# Editing a minibinder against a Planctomycetia peroxiredoxin

The target was a peroxiredoxin from Planctomycetia.

Target sequence: MNPNASLAPRDSLIPLGAQAPDFVLDTQTRGQTWRLSDHLKSGEAVLSFFPFAFTGVCTSEMQCITAELERLGDRQAQAVGISGDSGPALKAWADQLGLRHTLLSDAHRSVCRAYGLYWPELNVAWRGTVVVGANGRVRWAQKRQIPAAFNPDELLAALA

Starting binder: DYEYFAEEFDKLSEEGARIVVKDLAQYVVDHEEEDPEGAYRTIKGLYYFYIRSPRAREVIEELIEEEDEEIRRILRRARRFKRRLRRELNQ

Folding the sequences together gives this model.
Amino acid sequence: MNPNASLAPRDSLIPLGAQAPDFVLDTQTRGQTWRLSDHLKSGEAVLSFFPFAFTGVCTSEMQCITAELERLGDRQAQAVGISGDSGPALKAWADQLGLRHTLLSDAHRSVCRAYGLYWPELNVAWRGTVVVGANGRVRWAQKRQIPAAFNPDELLAALA
Amino acid sequence: DYEYFAEEFDKLSEEGARIVVKDLAQYVVDHEEEDPEGAYRTIKGLYYFYIRSPRAREVIEELIEEEDEEIRRILRRARRFKRRLRRELNQ
């Protein structure tokens, strides 16, 4: 069953100010789900999309984003990683590296499509980050070239 | 872009590479009927990794010997995908 089947796909990155599509995904923890609208009641969400678990780039981005949110004192923001990997695969990756971030399994690719971060050549998410404010609107979004290093300065400026 | 991911695939641990290959094949098993285009692209990607990544090739060959028949069938299809991929690369 795909609870996100009604989400409309986008051909390009979701624009600033757009209403962020609500969604619900399984986390890396068996039996646990994560719904965007539930977490926006408590603050902001930083949605980090990536093509494959086990790559070093996603780990660095998630850790950097979390550390900077804590440094700015914004305890009401949450960072999550999103890919098409299965929950068990995300769990194995998180355990291997000691990752503590919530990871979301976009098994049907509906969420990355709705955010304009679908990469059709491999049927996976593209690399990108979307900040959704507590009001449910996109405050910042960036789509990155696959090999590009993550530079947090632009994200931090947007969060300030 | 395929070349970048072939390089990234070679950097994965053996365990990580096996999990990623199995997840891709499992997508085809689970979703091919309702997403034939996604399944096609997934098989194409697996074939590209097979020809360009020594790690992926080794993993695919091992899983063909080890896994359930559904997964093995998908991996064999990827291994045989060469005619389509070669035409697309030449365009």

All structures and effects on binding below were computed, not measured, and reflect how a prediction judged each interface.

## F5Q

The predicted consequence of F5Q for complex formation was a loss. In helix 1 of the starting binder, F5 lay against a hydrophobic patch formed by target P51, F52, W119, L122 and I146. Glutamine kept target W119 and L122 and reached E121, but let go of the rest. The pose shifted too, and binder Y2 lost its hydrogen bond to the target E121 backbone. A polar amide probably suited this greasy surface poorly, and the starting design remained the incumbent.

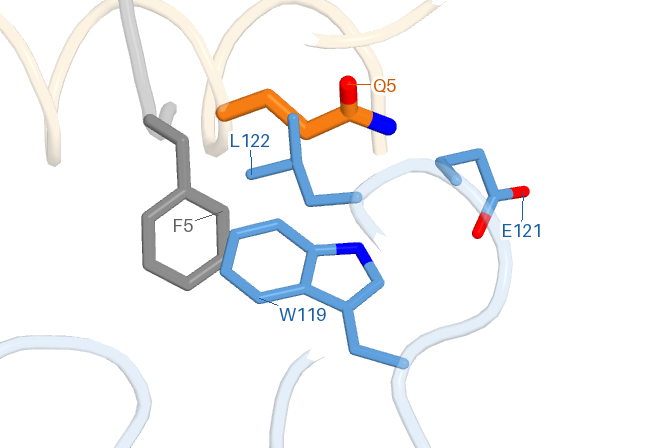
F5Q near target W119, E121 and L122, with the old binder laid onto the new pose, the old side chain gray, the new one orange and target residues blue. Each close-up shows one of several predicted models, with close polar atoms joined by dashes; a bond that most other predictions lack is treated as absent in the text.

## T42K

The T42K edit was predicted to hurt badly. Binder T42, in helix 3, had formed a hydrogen bond with target N123. With lysine there, the binder could not be placed reliably, so there were no new contacts to interpret. A long, charged side chain may have been unable to fit where a short hydroxyl had served.

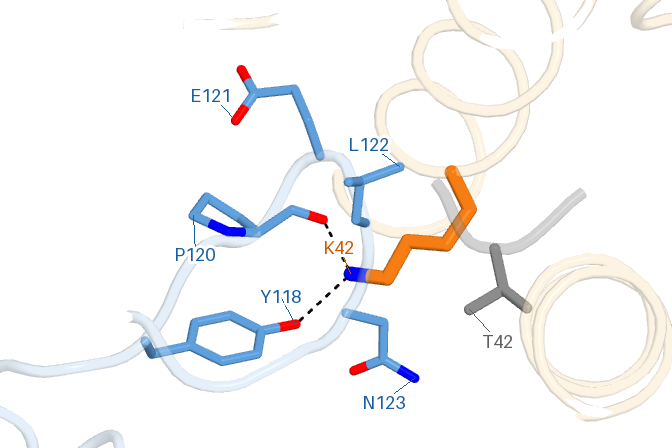
T42K beside target P120, E121, L122 and N123.

## E8K, D35N and F49W

Carrying E8K, D35N and F49W, the modelled complex appeared far less stable than the incumbent. Binder K8 leaned more fully on target T55, while N35, in a loop, only grazed target R113 and N123, as the aspartate had. In helix 3, F49 had touched target F52 and L122, but tryptophan kept only F52. These modest differences did not explain so large a drop or single out any edit.

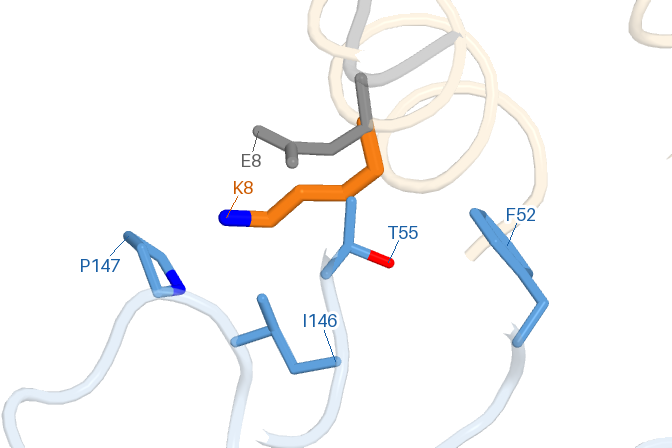
E8K with target F52, T55, I146 and P147.

## D23L

For D23L, the computed result was a large loss. Binder D23, in helix 2, had hydrogen-bonded to both the side chain and backbone of target S86, despite sitting near the negative target D85. Leucine removed that like-charge pairing, yet the variant had no dependable binding orientation. Its side chain cannot form hydrogen bonds, which suggested that those bonds outweighed any repulsion.

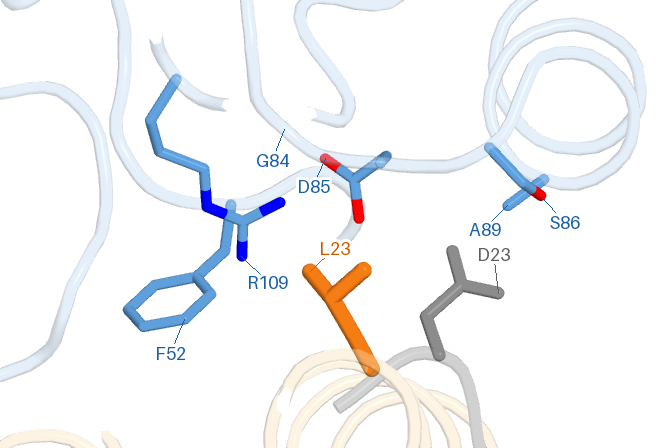
D23L near target D85, S86 and A89.

## L24R

The L24R edit seemed to help predicted binding. Leucine, in helix 2, had only brushed target F52. Arginine settled against that ring and added a hydrogen bond to the target L122 backbone, although it came near the positive target R109. Its long hydrocarbon stem and polar tip plausibly let it serve both an aromatic surface and a backbone carbonyl. This variant became the incumbent.

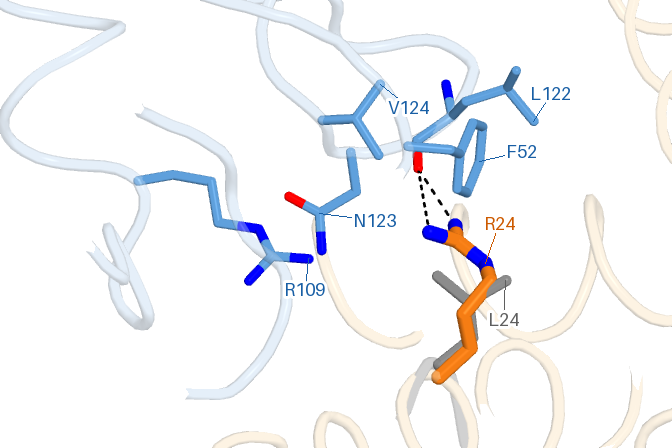
L24R among target F52, R109 and L122.

## D1V and Y2R

With D1V and Y2R, the predicted complex looked less stable than the incumbent. At the binder's N-terminus, valine rested on target W119, which aspartate had hardly reached. Binder R2 formed a salt bridge with target E121, but gave up tyrosine's hydrogen bond to that residue's backbone and its contact with target L122. Those losses may have outweighed the new contacts, though either edit could have been responsible.

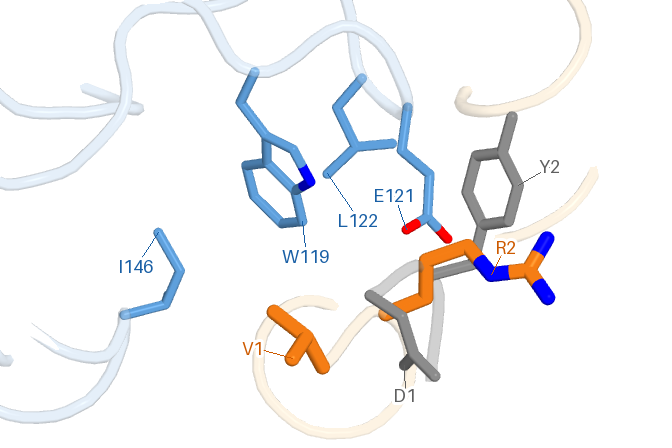
D1V and Y2R with target W119, E121 and L122.

## F5M

F5M made essentially no difference to predicted complex formation. Methionine retained target F52, W119 and L122 while dropping P51, T55 and I146. Set beside the glutamine result, this suggested that binder position 5 needed a hydrophobic side chain able to reach target F52 more than it needed a ring. The incumbent kept F5.

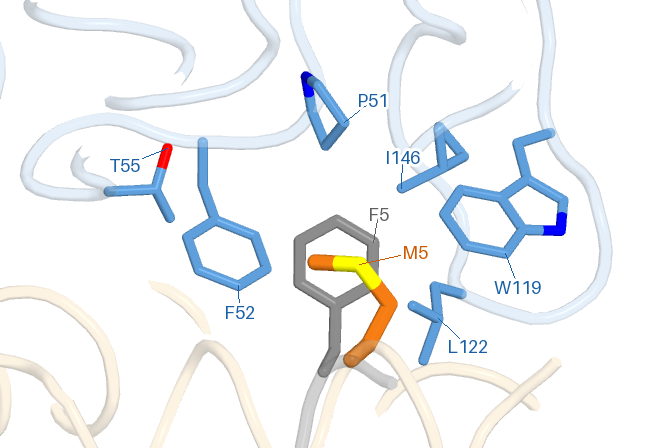
F5M with target P51, F52, W119, L122 and I146.

## F5Y, D23F and R24F

Together, F5Y, D23F and R24F were predicted to hurt. Binder Y5 preserved most of the phenylalanine's contacts. F23 lay against target F52, G84, D85 and V124, but the hydrogen bonds to target S86 were gone. Binder F24 touched target F52 and V124 without arginine's bond to the L122 backbone. Extra aromatic packing apparently failed to replace helix 2's polar contacts, although the edits were not separated.

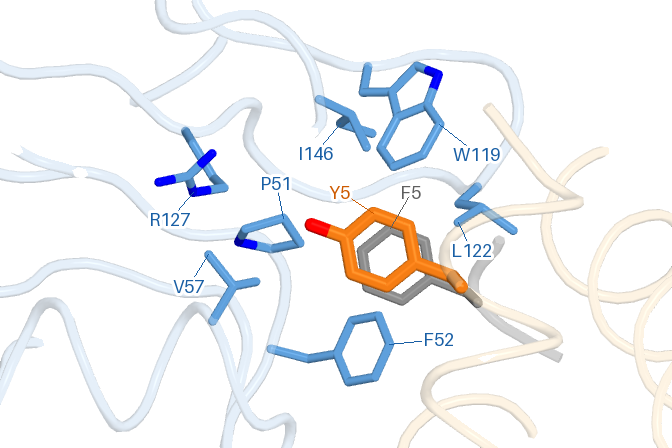
F5Y with target P51, F52, W119, L122 and I146.

## Y4W and R24S

The complex carrying Y4W and R24S was modelled as much less stable than the incumbent. In helix 1, tryptophan kept tyrosine's contacts with target I146 and P147 and added V57. Serine at binder position 24 made no lasting contact with the target. Losing arginine's reach to target F52 and L122 was the likelier cause, but a cost from Y4W could not be excluded.

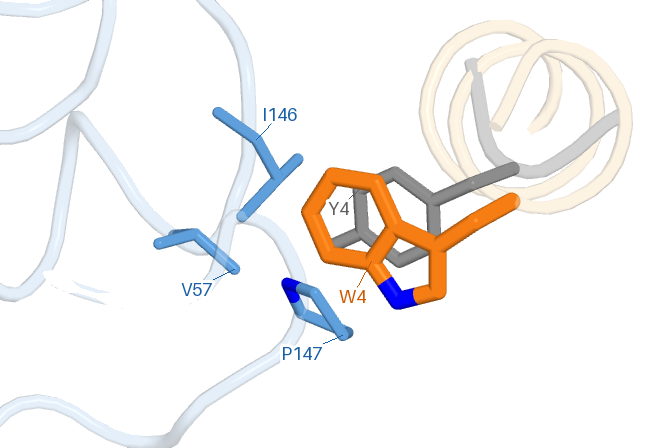
Y4W beside target V57, I146 and P147.

## E8Y, R24K and G38S

The computed consequence of E8Y, R24K and G38S was a loss. Binder E8 had touched target T55 and hydrogen-bonded to the G56 backbone, whereas tyrosine lay on target V57 and P147. Binder K24 merely skimmed target F52 and V124, with no bond to L122, hinting that positive charge alone could not stand in for arginine. Binder S38 kept glycine's backbone hydrogen bond to target N123, so the visible losses lay at positions 8 and 24.

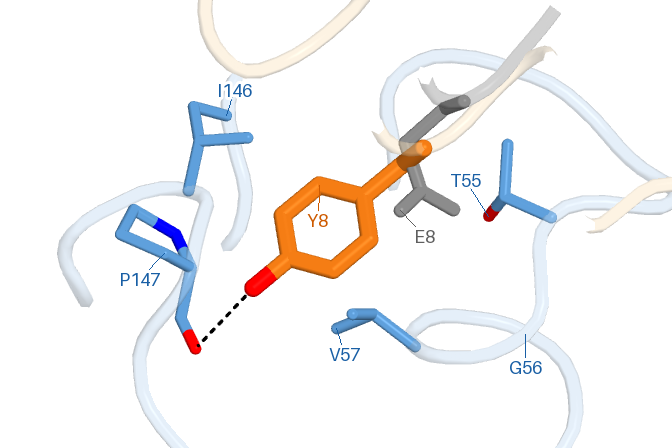
E8Y near target T55, G56, V57 and P147.

## F5G and I19F

The F5G and I19F pair seemed to hurt in the prediction. Without a side chain, binder position 5 was left in faint contact with target W119 and L122. In helix 2, F19 kept target F54 and A89 and gained A92. Elsewhere, binder E8 lost its bond to target G56, and binder R24 came off target F52. Uncovering the hydrophobic patch probably drove the loss, though I19F was never tested alone.

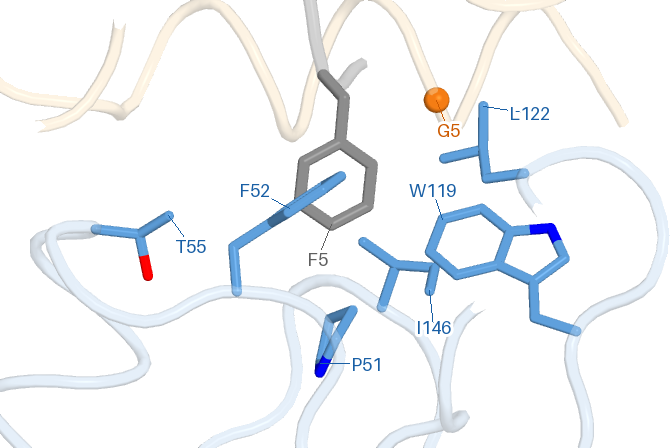
F5G with target F52, W119 and L122.

## Y2H, D23Y and D35L

With Y2H, D23Y and D35L, the computed complex appeared far less stable than the incumbent. Binder H2 still touched target E121 and L122 but lacked the backbone hydrogen bond. Binder Y23 traded the bonds to target S86 for packing against S86, P88 and A89. Binder L35 reached target H108, and new hydrogen bonds joined binder Y27 to target N123 and binder E34 to target H108. Those additions did not rescue the variant, which again fitted an important role for D23 without isolating it.

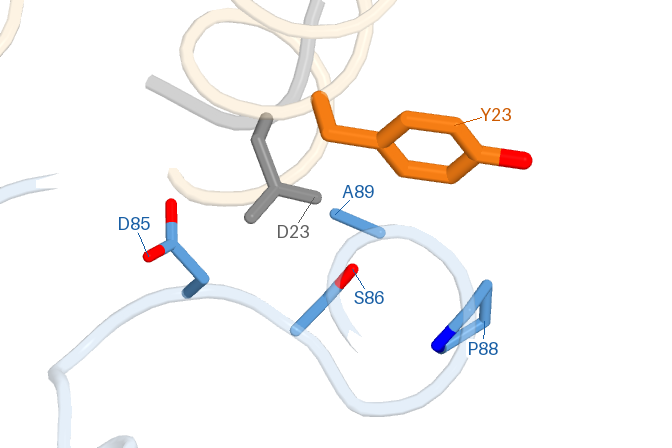
D23Y beside target D85, S86, P88 and A89.

## Y2R and R41N

For Y2R with R41N, the predicted result was a gain. In helix 3, R41 had rested on target P120 and E121, while the shorter asparagine stayed on P120 and hydrogen-bonded to its backbone. Binder R2 again swapped a backbone bond for a salt bridge with target E121, this time keeping L122. Target L122 also gained contact with binder F49 and lost it with binder F5.

Since Y2R had lost when paired with D1V, N41's new bond was a tempting explanation, but neither edit was tried alone. Both joined L24R in the new incumbent.

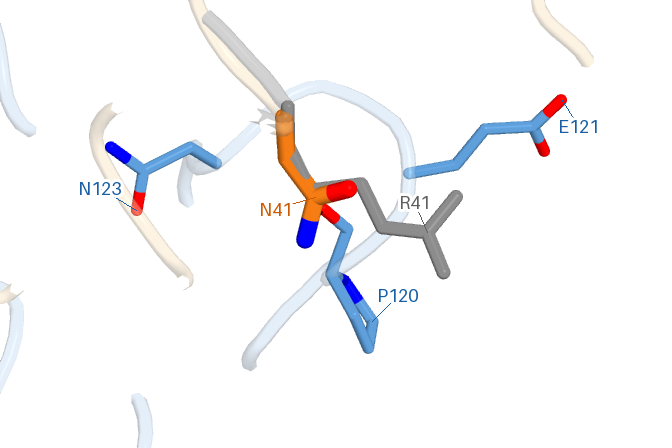
R41N with target P120, E121 and N123.

## A78M

The A78M edit seemed to do nothing to predicted binding. Neither alanine nor methionine made persistent contact with the target from this spot in binder helix 5, which probably explained the tie. The incumbent stood.

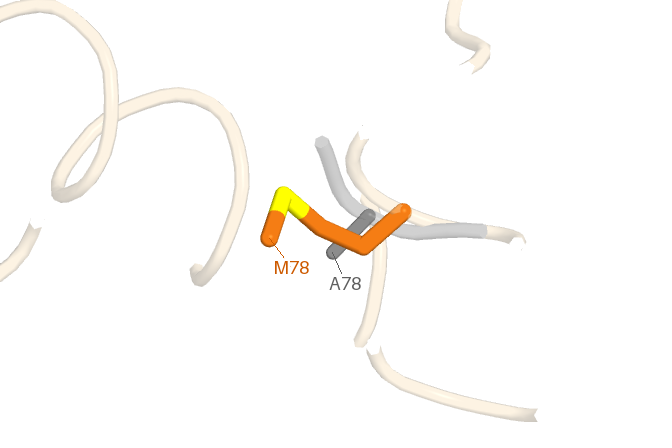
A78M, with no target residue near enough to draw.

## I19L, R24K and H31F

Carrying I19L, R24K and H31F, the modelled complex looked far less stable than the incumbent. All three edits lay in helix 2. L19 kept target A89 but lost F54, binder K24 again missed the bond to target L122, and binder F31 sat on target H108 as histidine had. Binder Y4 and F49 also slipped off target P147 and L122, respectively. A looser hold around target F52 and F54 was a plausible cause.

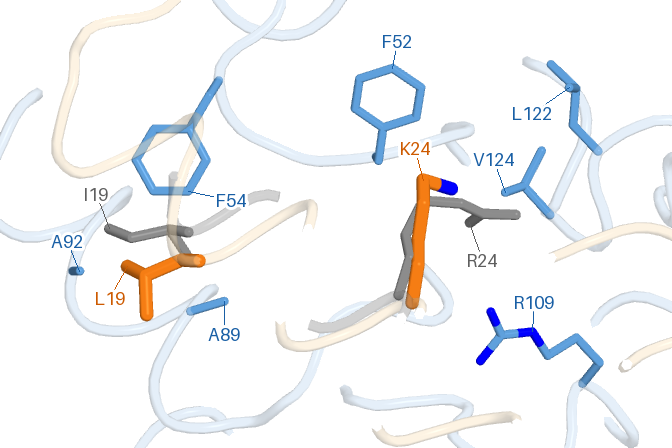
R24K and I19L with target F52, F54, A89 and L122.

## L12M, Y27W and H31F

L12M, Y27W and H31F brought a predicted gain in complex formation. Binder M12, in a loop, kept target F54 but released T55. In helix 2, W27 stayed against target R109, left N123 and hydrogen-bonded to the A107 backbone, presumably through its indole NH. Binder F31 covered target A107 as well as H108, and binder E34 bonded to that histidine.

A better fit along this target loop may have produced the gain, though no edit was isolated, and both H31F and the E34 bond had also appeared in losing variants. All three edits passed into the incumbent.

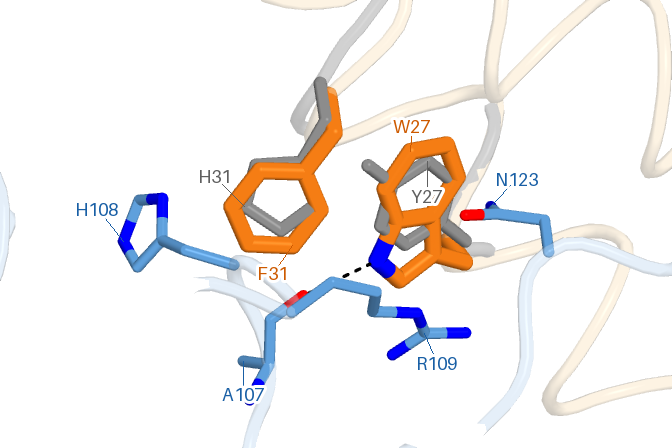
Y27W and H31F with target A107, H108, R109 and N123.

## E7R, R18K and D68P

The E7R, R18K and D68P edits were predicted to change little. These binder positions, in helix 1, helix 2 and a loop, had no sustained contact with the target before or after. The edits were not carried forward.

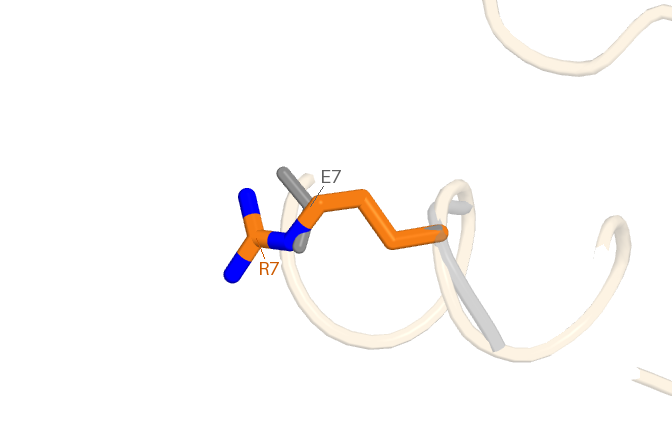
E7R, with no target residue within drawing range.

## The design with Y2R, L12M, L24R, Y27W, H31F and R41N

The best design overall carried these six edits. It was predicted to bind far better than the start, and its interface was modelled with confidence.

Final binder: DREYFAEEFDKMSEEGARIVVKDRAQWVVDFEEEDPEGAYNTIKGLYYFYIRSPRAREVIEELIEEEDEEIRRILRRARRFKRRLRRELNQ

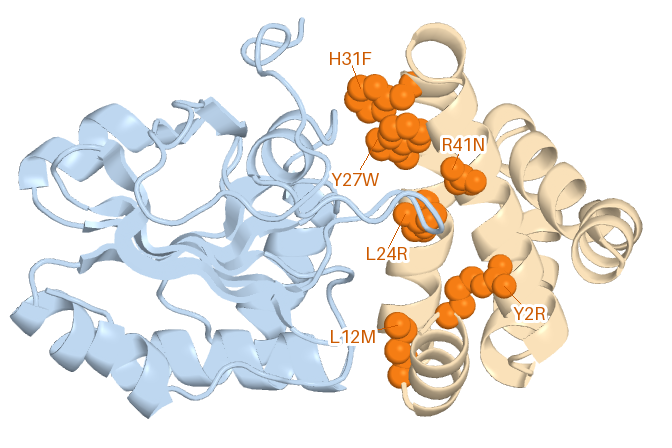
The whole final complex, with the target pale blue, the binder pale orange and side chains that differ from the start as orange spheres.

## What this target wanted from a binder

The predictions favored hydrophobic cover over target F52, F54, W119 and I146. Binder position 5 did about equally well with phenylalanine or methionine. Binder M12, I19 and V20 covered target F54, binder F49 met target F52 and L122, and binder Y4 lay on target I146 and P147.

Around that core, they favored hydrogen bonds to the target's loops, often to the backbone. Single edits supported aspartate at binder position 23 for target S86, arginine at 24 for target F52 and L122, and threonine at 42 for target N123. Combined edits gave less direct support to asparagine at binder position 41 for target P120, and to tryptophan at 27 and phenylalanine at 31 for the target's A107 to R109 loop. The case for binder R2 was less clear, since its salt bridge was absent from the final model.

The predictions argued against glutamine at binder position 5, lysine at 42 and trading D23's hydrogen bonds for hydrophobic bulk. Variants with glycine at 5 or any replacement for R24, even lysine, also lost, though always alongside other edits. Nearby like charges were tolerated at positions 23 and 24, where the side chains made hydrogen bonds, and edits away from the interface offered no predicted benefit.